# Mutations in a minibinder against 6-O-methylguanine DNA methyltransferase

The target was 6-O-methylguanine DNA methyltransferase from Acidobacteriota.

Target sequence: MSAVTAFREAVCAQVARVPRGRVATYGQIAWMAGFPRRPRQVGMVLKGLPEGTDLPWHRIVNRQGHVPSRGRWWGAMLQIARLREEGIEVDDAGDLDLPRYAWDGGDPA

Starting binder sequence: SYLEDDFDDVIEDLIEFLIEMYKFMADYANMMLRKIMRAKSNSKRASLLRELIKAVKKEVGDEGKDIVNAFLDLIDYLEQ

Folding the sequences together gives this model.
């Protein structure tokens, strides 16, 4: 298995653990995947996921609790809508209260 | 997005990741980084990125598609 495939699989494995109604940051996922210096590359992996994926990519936000809208207005609106469906308060600018919704990295009960 | 940072920081980070994943490309990737960092125009930077993309596709094929897409996003940033 190539190094890049191992990286992608490690990132996806950690993203899959984020529970409904919680969020994680790109840096948190990078750290938990064993690549603490690669938060940008977590975003790279998530952007490359196939359409219709069951992976909860929408639960990953930046360290300010922001869903970025740059370059993909439709994609940002989809992420905001999915977060709201889970009961997470996100404003139209894509901002949420990260301390309120942050996942602590534990397994679901 | 992950492209909200300074261009120099982004390209250094992506090149370091390319080298981490594909160590055999290290000499070539470092040479290209130096050329990109020294380029005097965004047009030249974009041309060098296209050359780098071509090399990544040739050497690592489909496995490198996410890395290639990140470099393409940088080109889009430079040419807007």
């Amino acid at each position: 298995m190539s190094a890049v495939t191992a990286f992608r699989e490690a990132v996806c494995a950690q993203v899959a653990r984020v529970p409904r109604g919680r969020v994680a940051t790109y840096g948190q996922i990078a750290w938990m995947a064993g690549f603490p210096r690669r938060p940008r590359q977590v975003g790279m992996v998530l952007k490359g996921l196939p359409e219709g994926t069951d992976l909860p990519w929408h639960r990953i936000v930046n360290r300010q609790g922001h869903v970025p809208s740059r370059g993909r207005w439709w994609g940002a609106m989809l992420q905001i809508a999915r977060l709201r469906e889970e009961g997470i308060e996100v404003d139209d600018a894509g901002d949420l209260d990260l301390p309120r919704y942050a996942w602590d990295g534990g397994d679901p009960a | 997005s992950y492209l909200e940072d300074d261009f120099d920081d982004v390209i250094e980070d992506l090149i370091e990741f390319l080298i981490e994943m594909y160590k055999f490309m290290a000499d070539y990737a470092n040479m290209m980084l130096r050329k990109i960092m020294r380029a005097k125009s965004n047009s030249k930077r974009a041309s060098l990125l296209r050359e780098l993309i071509k090399a990544v596709k040739k050497e690592v094929g489909d496995e490198g598609k996410d890395i290639v897409n990140a470099f393409l996003d940088l080109i889009d940033y430079l040419e807007q």

All structures and binding effects described here were computed, and none was measured.

## Design 1: L14F and E63L

The starting binder served as the first reference. Its L14, in helix 1, grazed target R40 and Q41, while its E63, in helix 4, hydrogen-bonded to target S2 and lay against V4. With L14F and E63L, the modelled interaction became far weaker. The binder could not be placed reliably, and either mutation might have been responsible. Neither was kept.

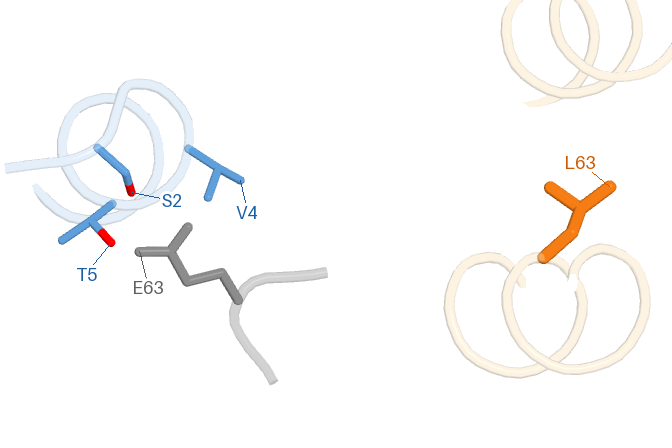
E63L is overlaid on the reference pose near target S2, V4 and T5, with the old side chain gray, the new one orange and target residues blue. These views use one predicted model apiece and draw its polar contacts as dashes; the description keeps to bonds found in a majority of the models.

## Design 2: D13Q and Q80E

D13Q neutralized a helix 1 aspartate that formed salt bridges with target R38 and R40 and a hydrogen bond with Q41. Q80E altered the binder's last residue, which only brushed target R70. Predicted affinity fell sharply, and the reference stood. No dependable structure emerged, but removing a negative charge from between two arginines seemed the likelier cause.

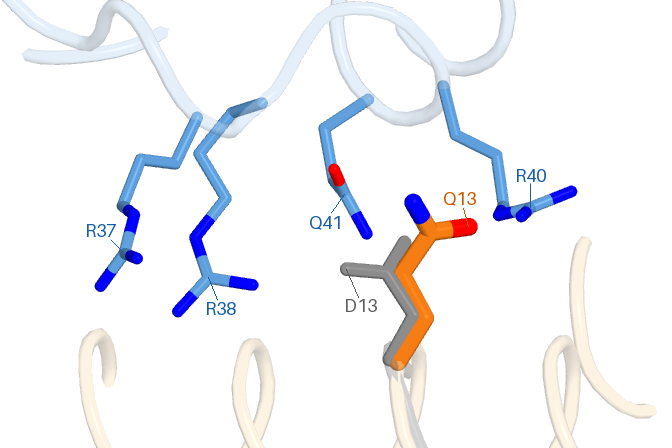
D13Q is superimposed on the reference pose beside target R37, R38, R40 and Q41.

## Design 3: E63L

Made alone, E63L replaced the glutamate that contacted target S2 and V4. It was computed to be strongly unfavorable and was set aside. The binding geometry was uncertain, although leucine's side chain could not have kept the hydrogen bond to target S2, on which this particular reference may have depended. This mutation was enough to account for the result of design 1.

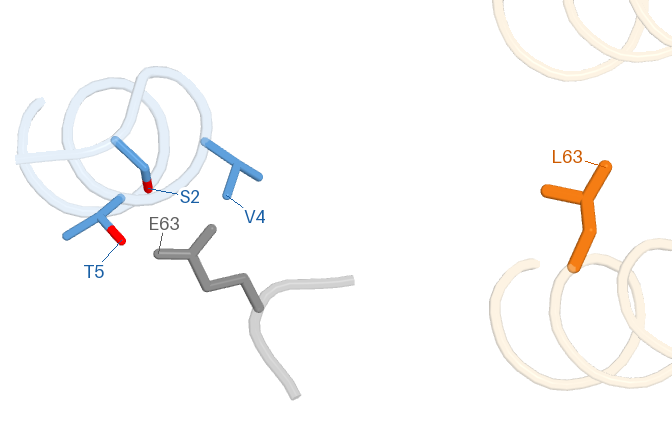
E63L is laid onto the reference pose next to target S2, V4 and T5.

## Design 4: F17W and E20L

In binder helix 1, F17 rested against target F7, R38, Q41 and M44, and E20 formed a salt bridge with target R38. Together, F17W and E20L were predicted to stabilize the complex, and this design became the reference.

Binder W17 kept target F7, R38 and Q41 and reached F35, but left M44, which binder L14 now touched. Binder L20 hardly met target R38, whose salt bridge passed to binder E16. The larger ring and the replacement ion pair may both have helped, but the mutations were not tested separately.

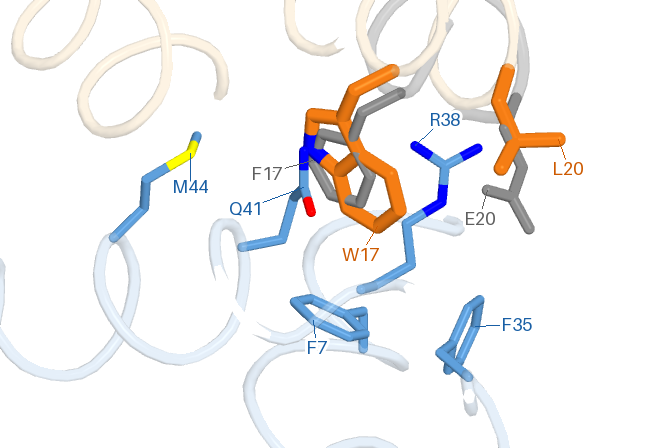
F17W and E20L are shown with target F7, F35, R38, Q41 and M44.

## Design 5: Y2Q and D5T

Y2Q and D5T changed the binder's N-terminal loop. There, Y2 leaned on target R40, made a backbone hydrogen bond with it and also hydrogen-bonded to target K47, while binder D5 paired with the charge of target R40. The modelled interaction weakened greatly, and both mutations were dropped. No placement was trustworthy, possibly because target R40 had lost an aromatic neighbor and an acidic partner at once.

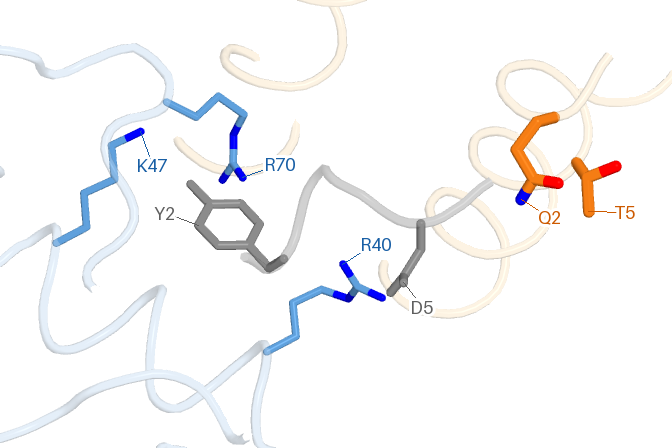
Y2Q and D5T are overlaid on the reference pose with target R40, K47 and R70.

## Design 6: W17I and I67W

W17I removed the ring that lay among target F7, F35, R38 and Q41, and I67W enlarged a helix 4 residue that touched target M44. The pair was predicted to destabilize the complex severely and was discarded. The new contacts were uncertain. Isoleucine may have been too small for the first site, or tryptophan too bulky for the second.

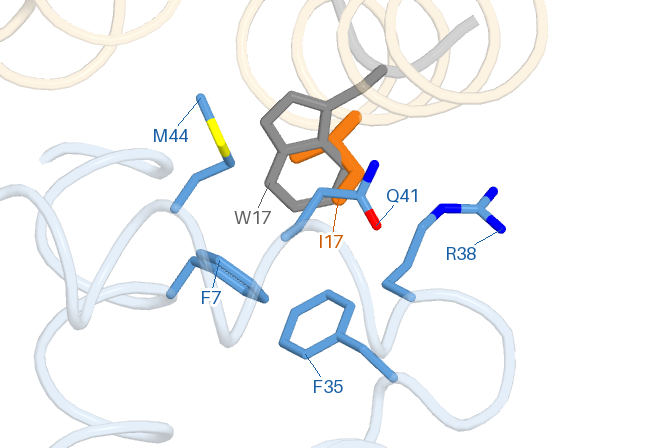
W17I appears among target F7, F35, R38, Q41 and M44.

## Design 7: A70G

A70G deleted a methyl group in binder helix 4 that sat against target M44. A large fall in predicted affinity followed, so alanine stayed. The model gave no clear arrangement to inspect. Glycine probably cost some helix stability, through its flexible backbone, as well as a small nonpolar contact.

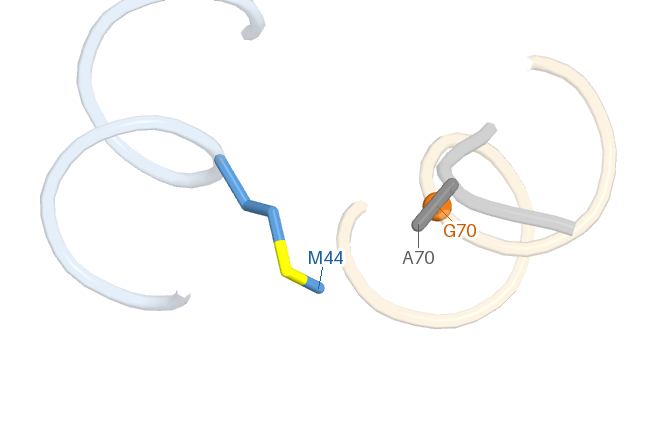
A70G is shown beside target M44.

## Design 8: I67K

Binder I67, another neighbor of target M44, acquired a positive charge through I67K. This was computed to be highly unfavorable, and the reference was unchanged. Although the complex was poorly defined, lysine plausibly suited neither the nonpolar methionine nor a target surface already rich in positive charge.

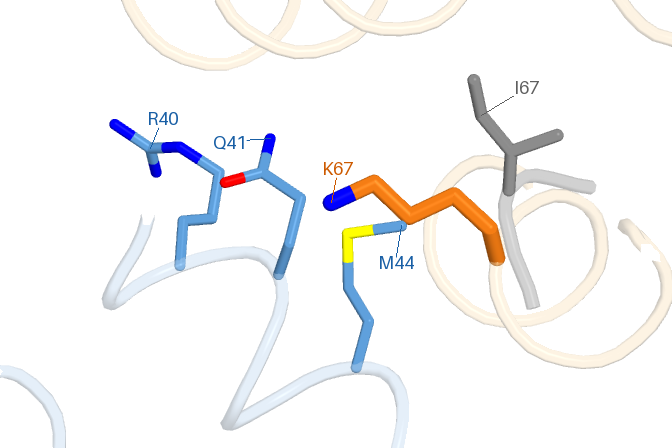
I67K is superimposed on the reference pose near target R40, Q41 and M44.

## Design 9: W17F and M21F

W17F restored phenylalanine where tryptophan had touched target F7, F35, R38 and Q41. One helical turn along, M21F replaced a methionine lying against target A3 and V4. The modelled interaction got much weaker, and the pair was not retained. No reliable contacts could be read. Since the starting binder had accommodated F17, a rigid ring at position 21 was a reasonable suspect, though an unproven one.

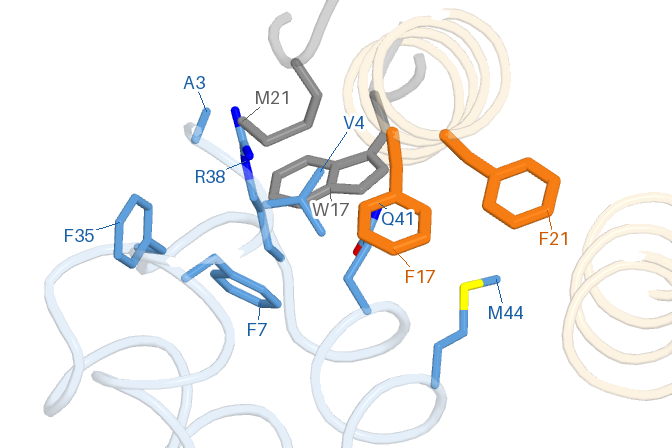
W17F and M21F are shown with target A3, V4, F7, F35, R38, Q41 and M44.

## Design 10: Y2N and I67R

Y2N shortened the loop residue that engaged target R40 and K47, while I67R replaced the isoleucine beside target M44. Predicted affinity dropped steeply, leaving the reference in place. The binder's position was unresolved. The result was consistent with a penalty for positive charge at position 67, as in design 8, but losing the tyrosine may also have mattered.

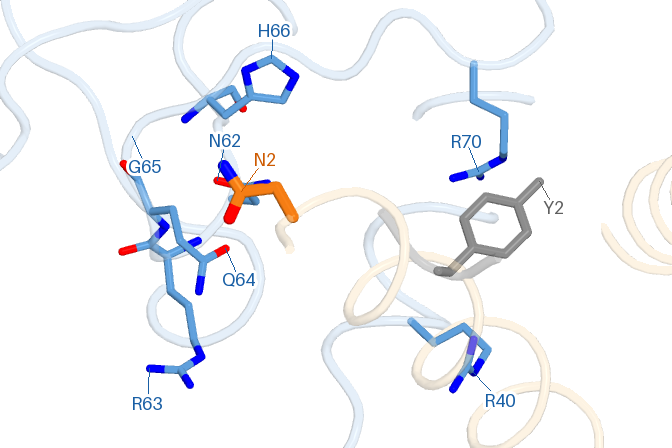
Y2N is laid onto the reference pose near target R40, N62 through H66, and R70.

## Design 11: S1H, D13A and E63V

Binder S1 lightly touched target N62 and P68, binder D13 made polar contacts with target R38, R40 and Q41, and binder E63 met target S2 and V4. The combination of S1H, D13A and E63V was predicted to be strongly destabilizing and was dropped. Without a credible structure, the loss could not be apportioned, although this design shared the removal of D13 with design 2.

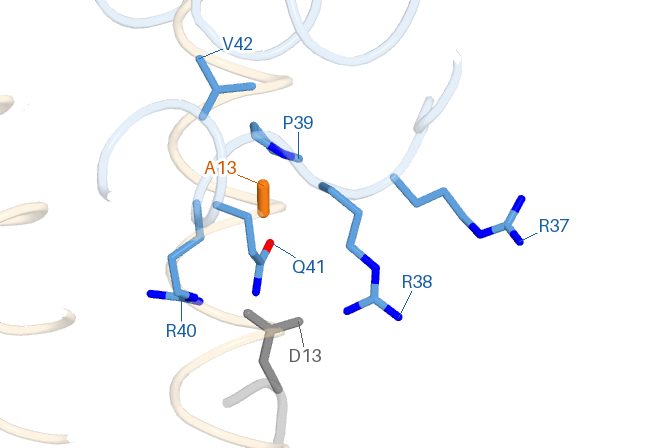
D13A is overlaid on the reference pose alongside target R37 through V42.

## Design 12: M21V and E63Y

M21V and E63Y changed two binder residues that flanked target V4, the first also touching target A3 and the second hydrogen-bonding to target S2. They were computed to be very unfavorable together, and neither was kept. The geometry remained in doubt. Valine's shorter reach and lower helix propensity, or tyrosine's bulk, could have been at fault.

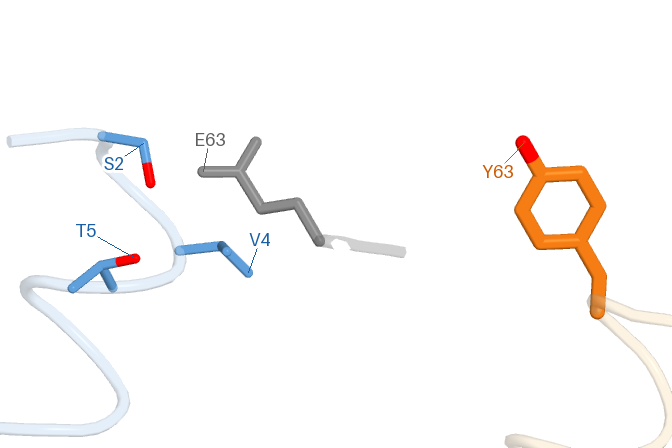
E63Y is superimposed on the reference pose beside target S2, V4 and T5.

## Design 13: V10S and D73H

In binder helix 1, V10 lay against target R40, and in helix 4, D73 formed a salt bridge with target K47. V10S and D73H made the modelled interaction far weaker, so the reference held. No convincing complex formed in the prediction, perhaps because nonpolar surface and an ion pair were removed together.

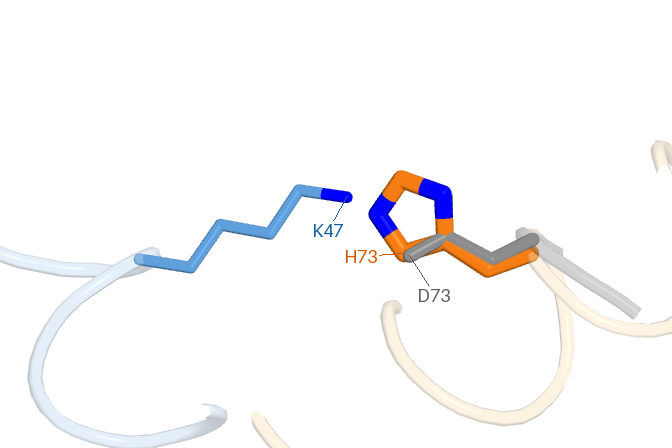
D73H is laid onto the reference pose next to target K47.

## Design 14: D73W

D73W alone exchanged the acidic partner of target K47 for a large aromatic residue. Predicted affinity fell by a wide margin, and aspartate was retained. The new ring's contacts could not be established. Loss of the salt bridge would fit both this result and design 13, although crowding was also possible here.

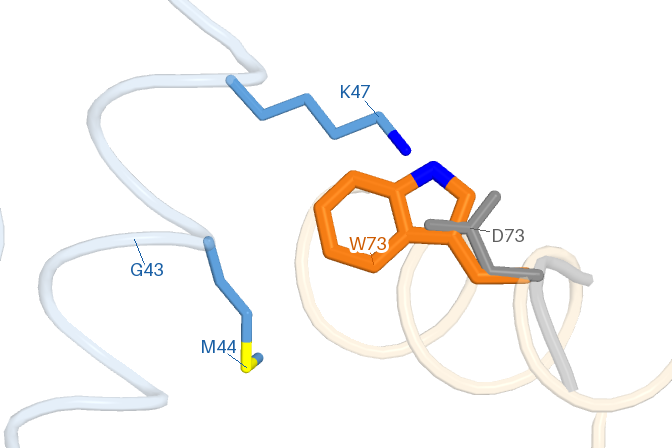
D73W is overlaid on the reference pose with target G43, M44 and K47.

## Design 15: Y2E and K65F

Y2E put an acid in place of the tyrosine contacting target R40 and K47, and K65F altered a helix 4 lysine that skimmed target G48. The mutations were predicted to destabilize the complex greatly and were discarded. The binding mode was unclear. Every design lacking Y2 had fared badly, suggesting that its ring mattered, but each had carried a second mutation.

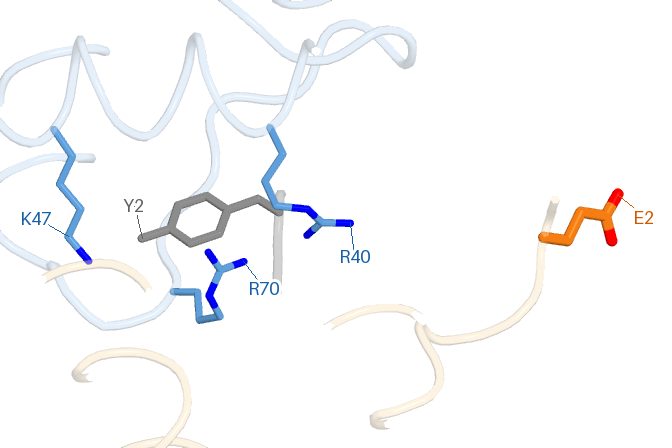
Y2E is superimposed on the reference pose near target R40, K47 and R70.

## Design 16: L14F

L14F, now made alone, enlarged the helix 1 leucine that touched target M44 in the reference. The modelled interaction got stronger, and this design became the reference.

Binder F14 contacted target R40 and Q41 as well as M44. Nearby, binder W17 gained target V4 and M44 and gave up F35. The phenyl ring probably filled space that leucine had left open along the target's long side chains. Its pairing with E63L may have concealed such a benefit in design 1.

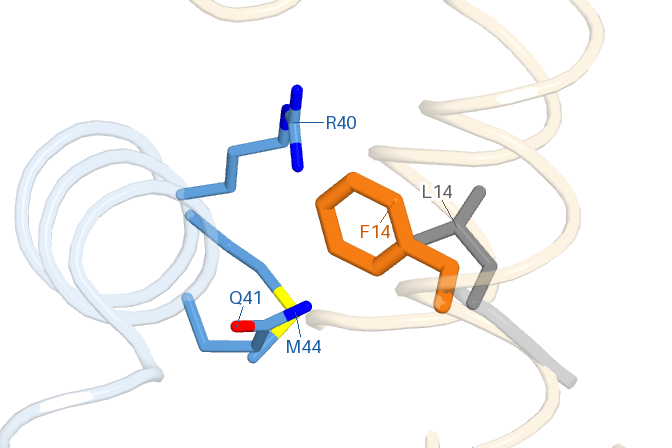
L14F is shown against target R40, Q41 and M44.

## Design 17: W17F, M25D and E63L

W17F reduced the ring touching target V4, F7, R38, Q41 and M44. M25D changed a binder loop residue with no persistent target contact, and E63L removed the glutamate at target S2 and V4. Predicted affinity rose greatly, and all three mutations passed into the new reference.

Binder F17 kept the same partners as tryptophan, D25 made no lasting contact, and L63 lay against target V4 without the hydrogen bond to S2. Binder M21 gained contacts with target F7 and F35 and a backbone-to-backbone hydrogen bond with target V4. Closer seating of M21 may have explained the gain and made the S2 bond dispensable, but no single mutation could be credited. The contrast with designs 3 and 9 suggested that the effects of E63L and W17F had to be judged within the surrounding sequence.

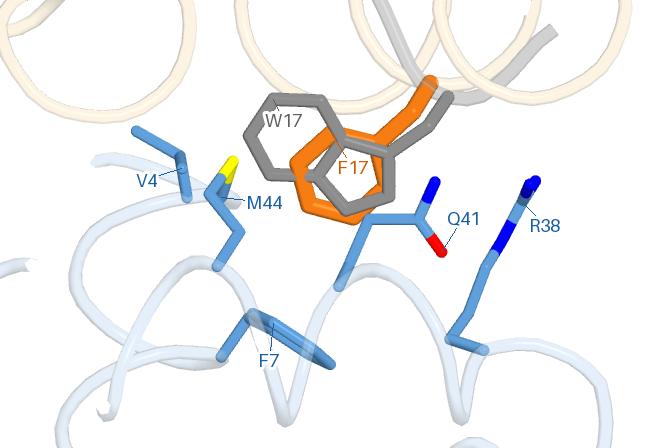
W17F appears among target V4, F7, R38, Q41 and M44.

## Design 18: L20P

L20P replaced a helix 1 leucine that had only marginal contact with target R38. The mutation was computed to be severely unfavorable, and leucine stayed. No well-defined complex resulted. Proline lacks the backbone NH needed for helical hydrogen bonding, so it probably distorted the turn between binder F17 and M21.

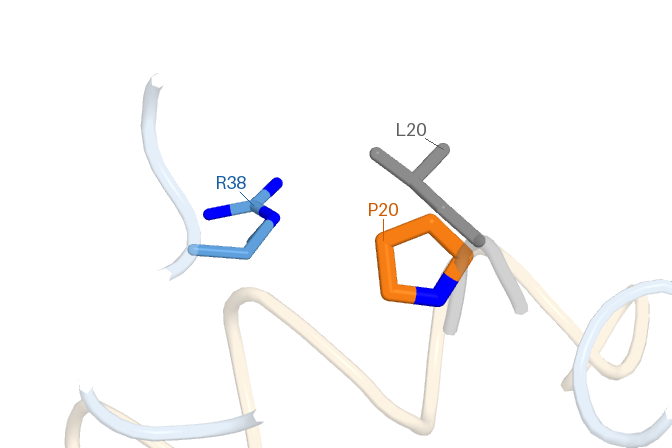
L20P is shown beside target R38.

## The resulting binder: L14F, E20L, M25D and E63L

Design 17 was the best overall, with a confidently modelled interface and a predicted interaction far stronger than that of the starting binder.

Final binder sequence: SYLEDDFDDVIEDFIEFLILMYKFDADYANMMLRKIMRAKSNSKRASLLRELIKAVKKEVGDLGKDIVNAFLDLIDYLEQ

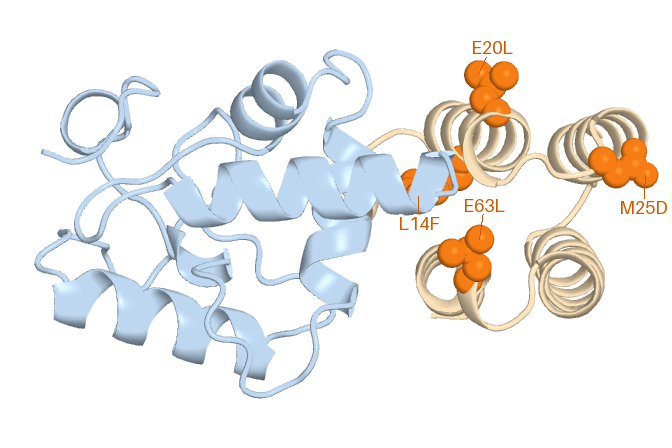
The whole final complex is shown with the target pale blue, the binder pale orange and side chains that differ from the start as orange spheres.

## What the target wanted from a binder

The predictions favored a nonpolar center on the binder. Aromatic F14 and F17 covered target Q41, M44 and their neighbors, flexible M21 fitted against target A3, V4, F7 and F35, and aliphatic I67 met target M44. Binder Y22 and L63 flanked target V4, although leucine at 63 was favored only in the final combination.

Around this center, the favored designs matched the target's positive charges with acids: binder D5, D13 and E16 faced the target's R38 and R40 pair, binder D66 faced target R8, and binder D73 faced target K47. Binder Y2 and V10 added packing against target R40. Of these acids, only D73 was mutated alone.

Single mutations argued against lysine at binder position 67, glycine at 70, tryptophan at 73 and proline at 20. With less certainty, because the mutations came in groups, the predictions also disfavored replacing binder Y2, D5, V10, D13 or M21.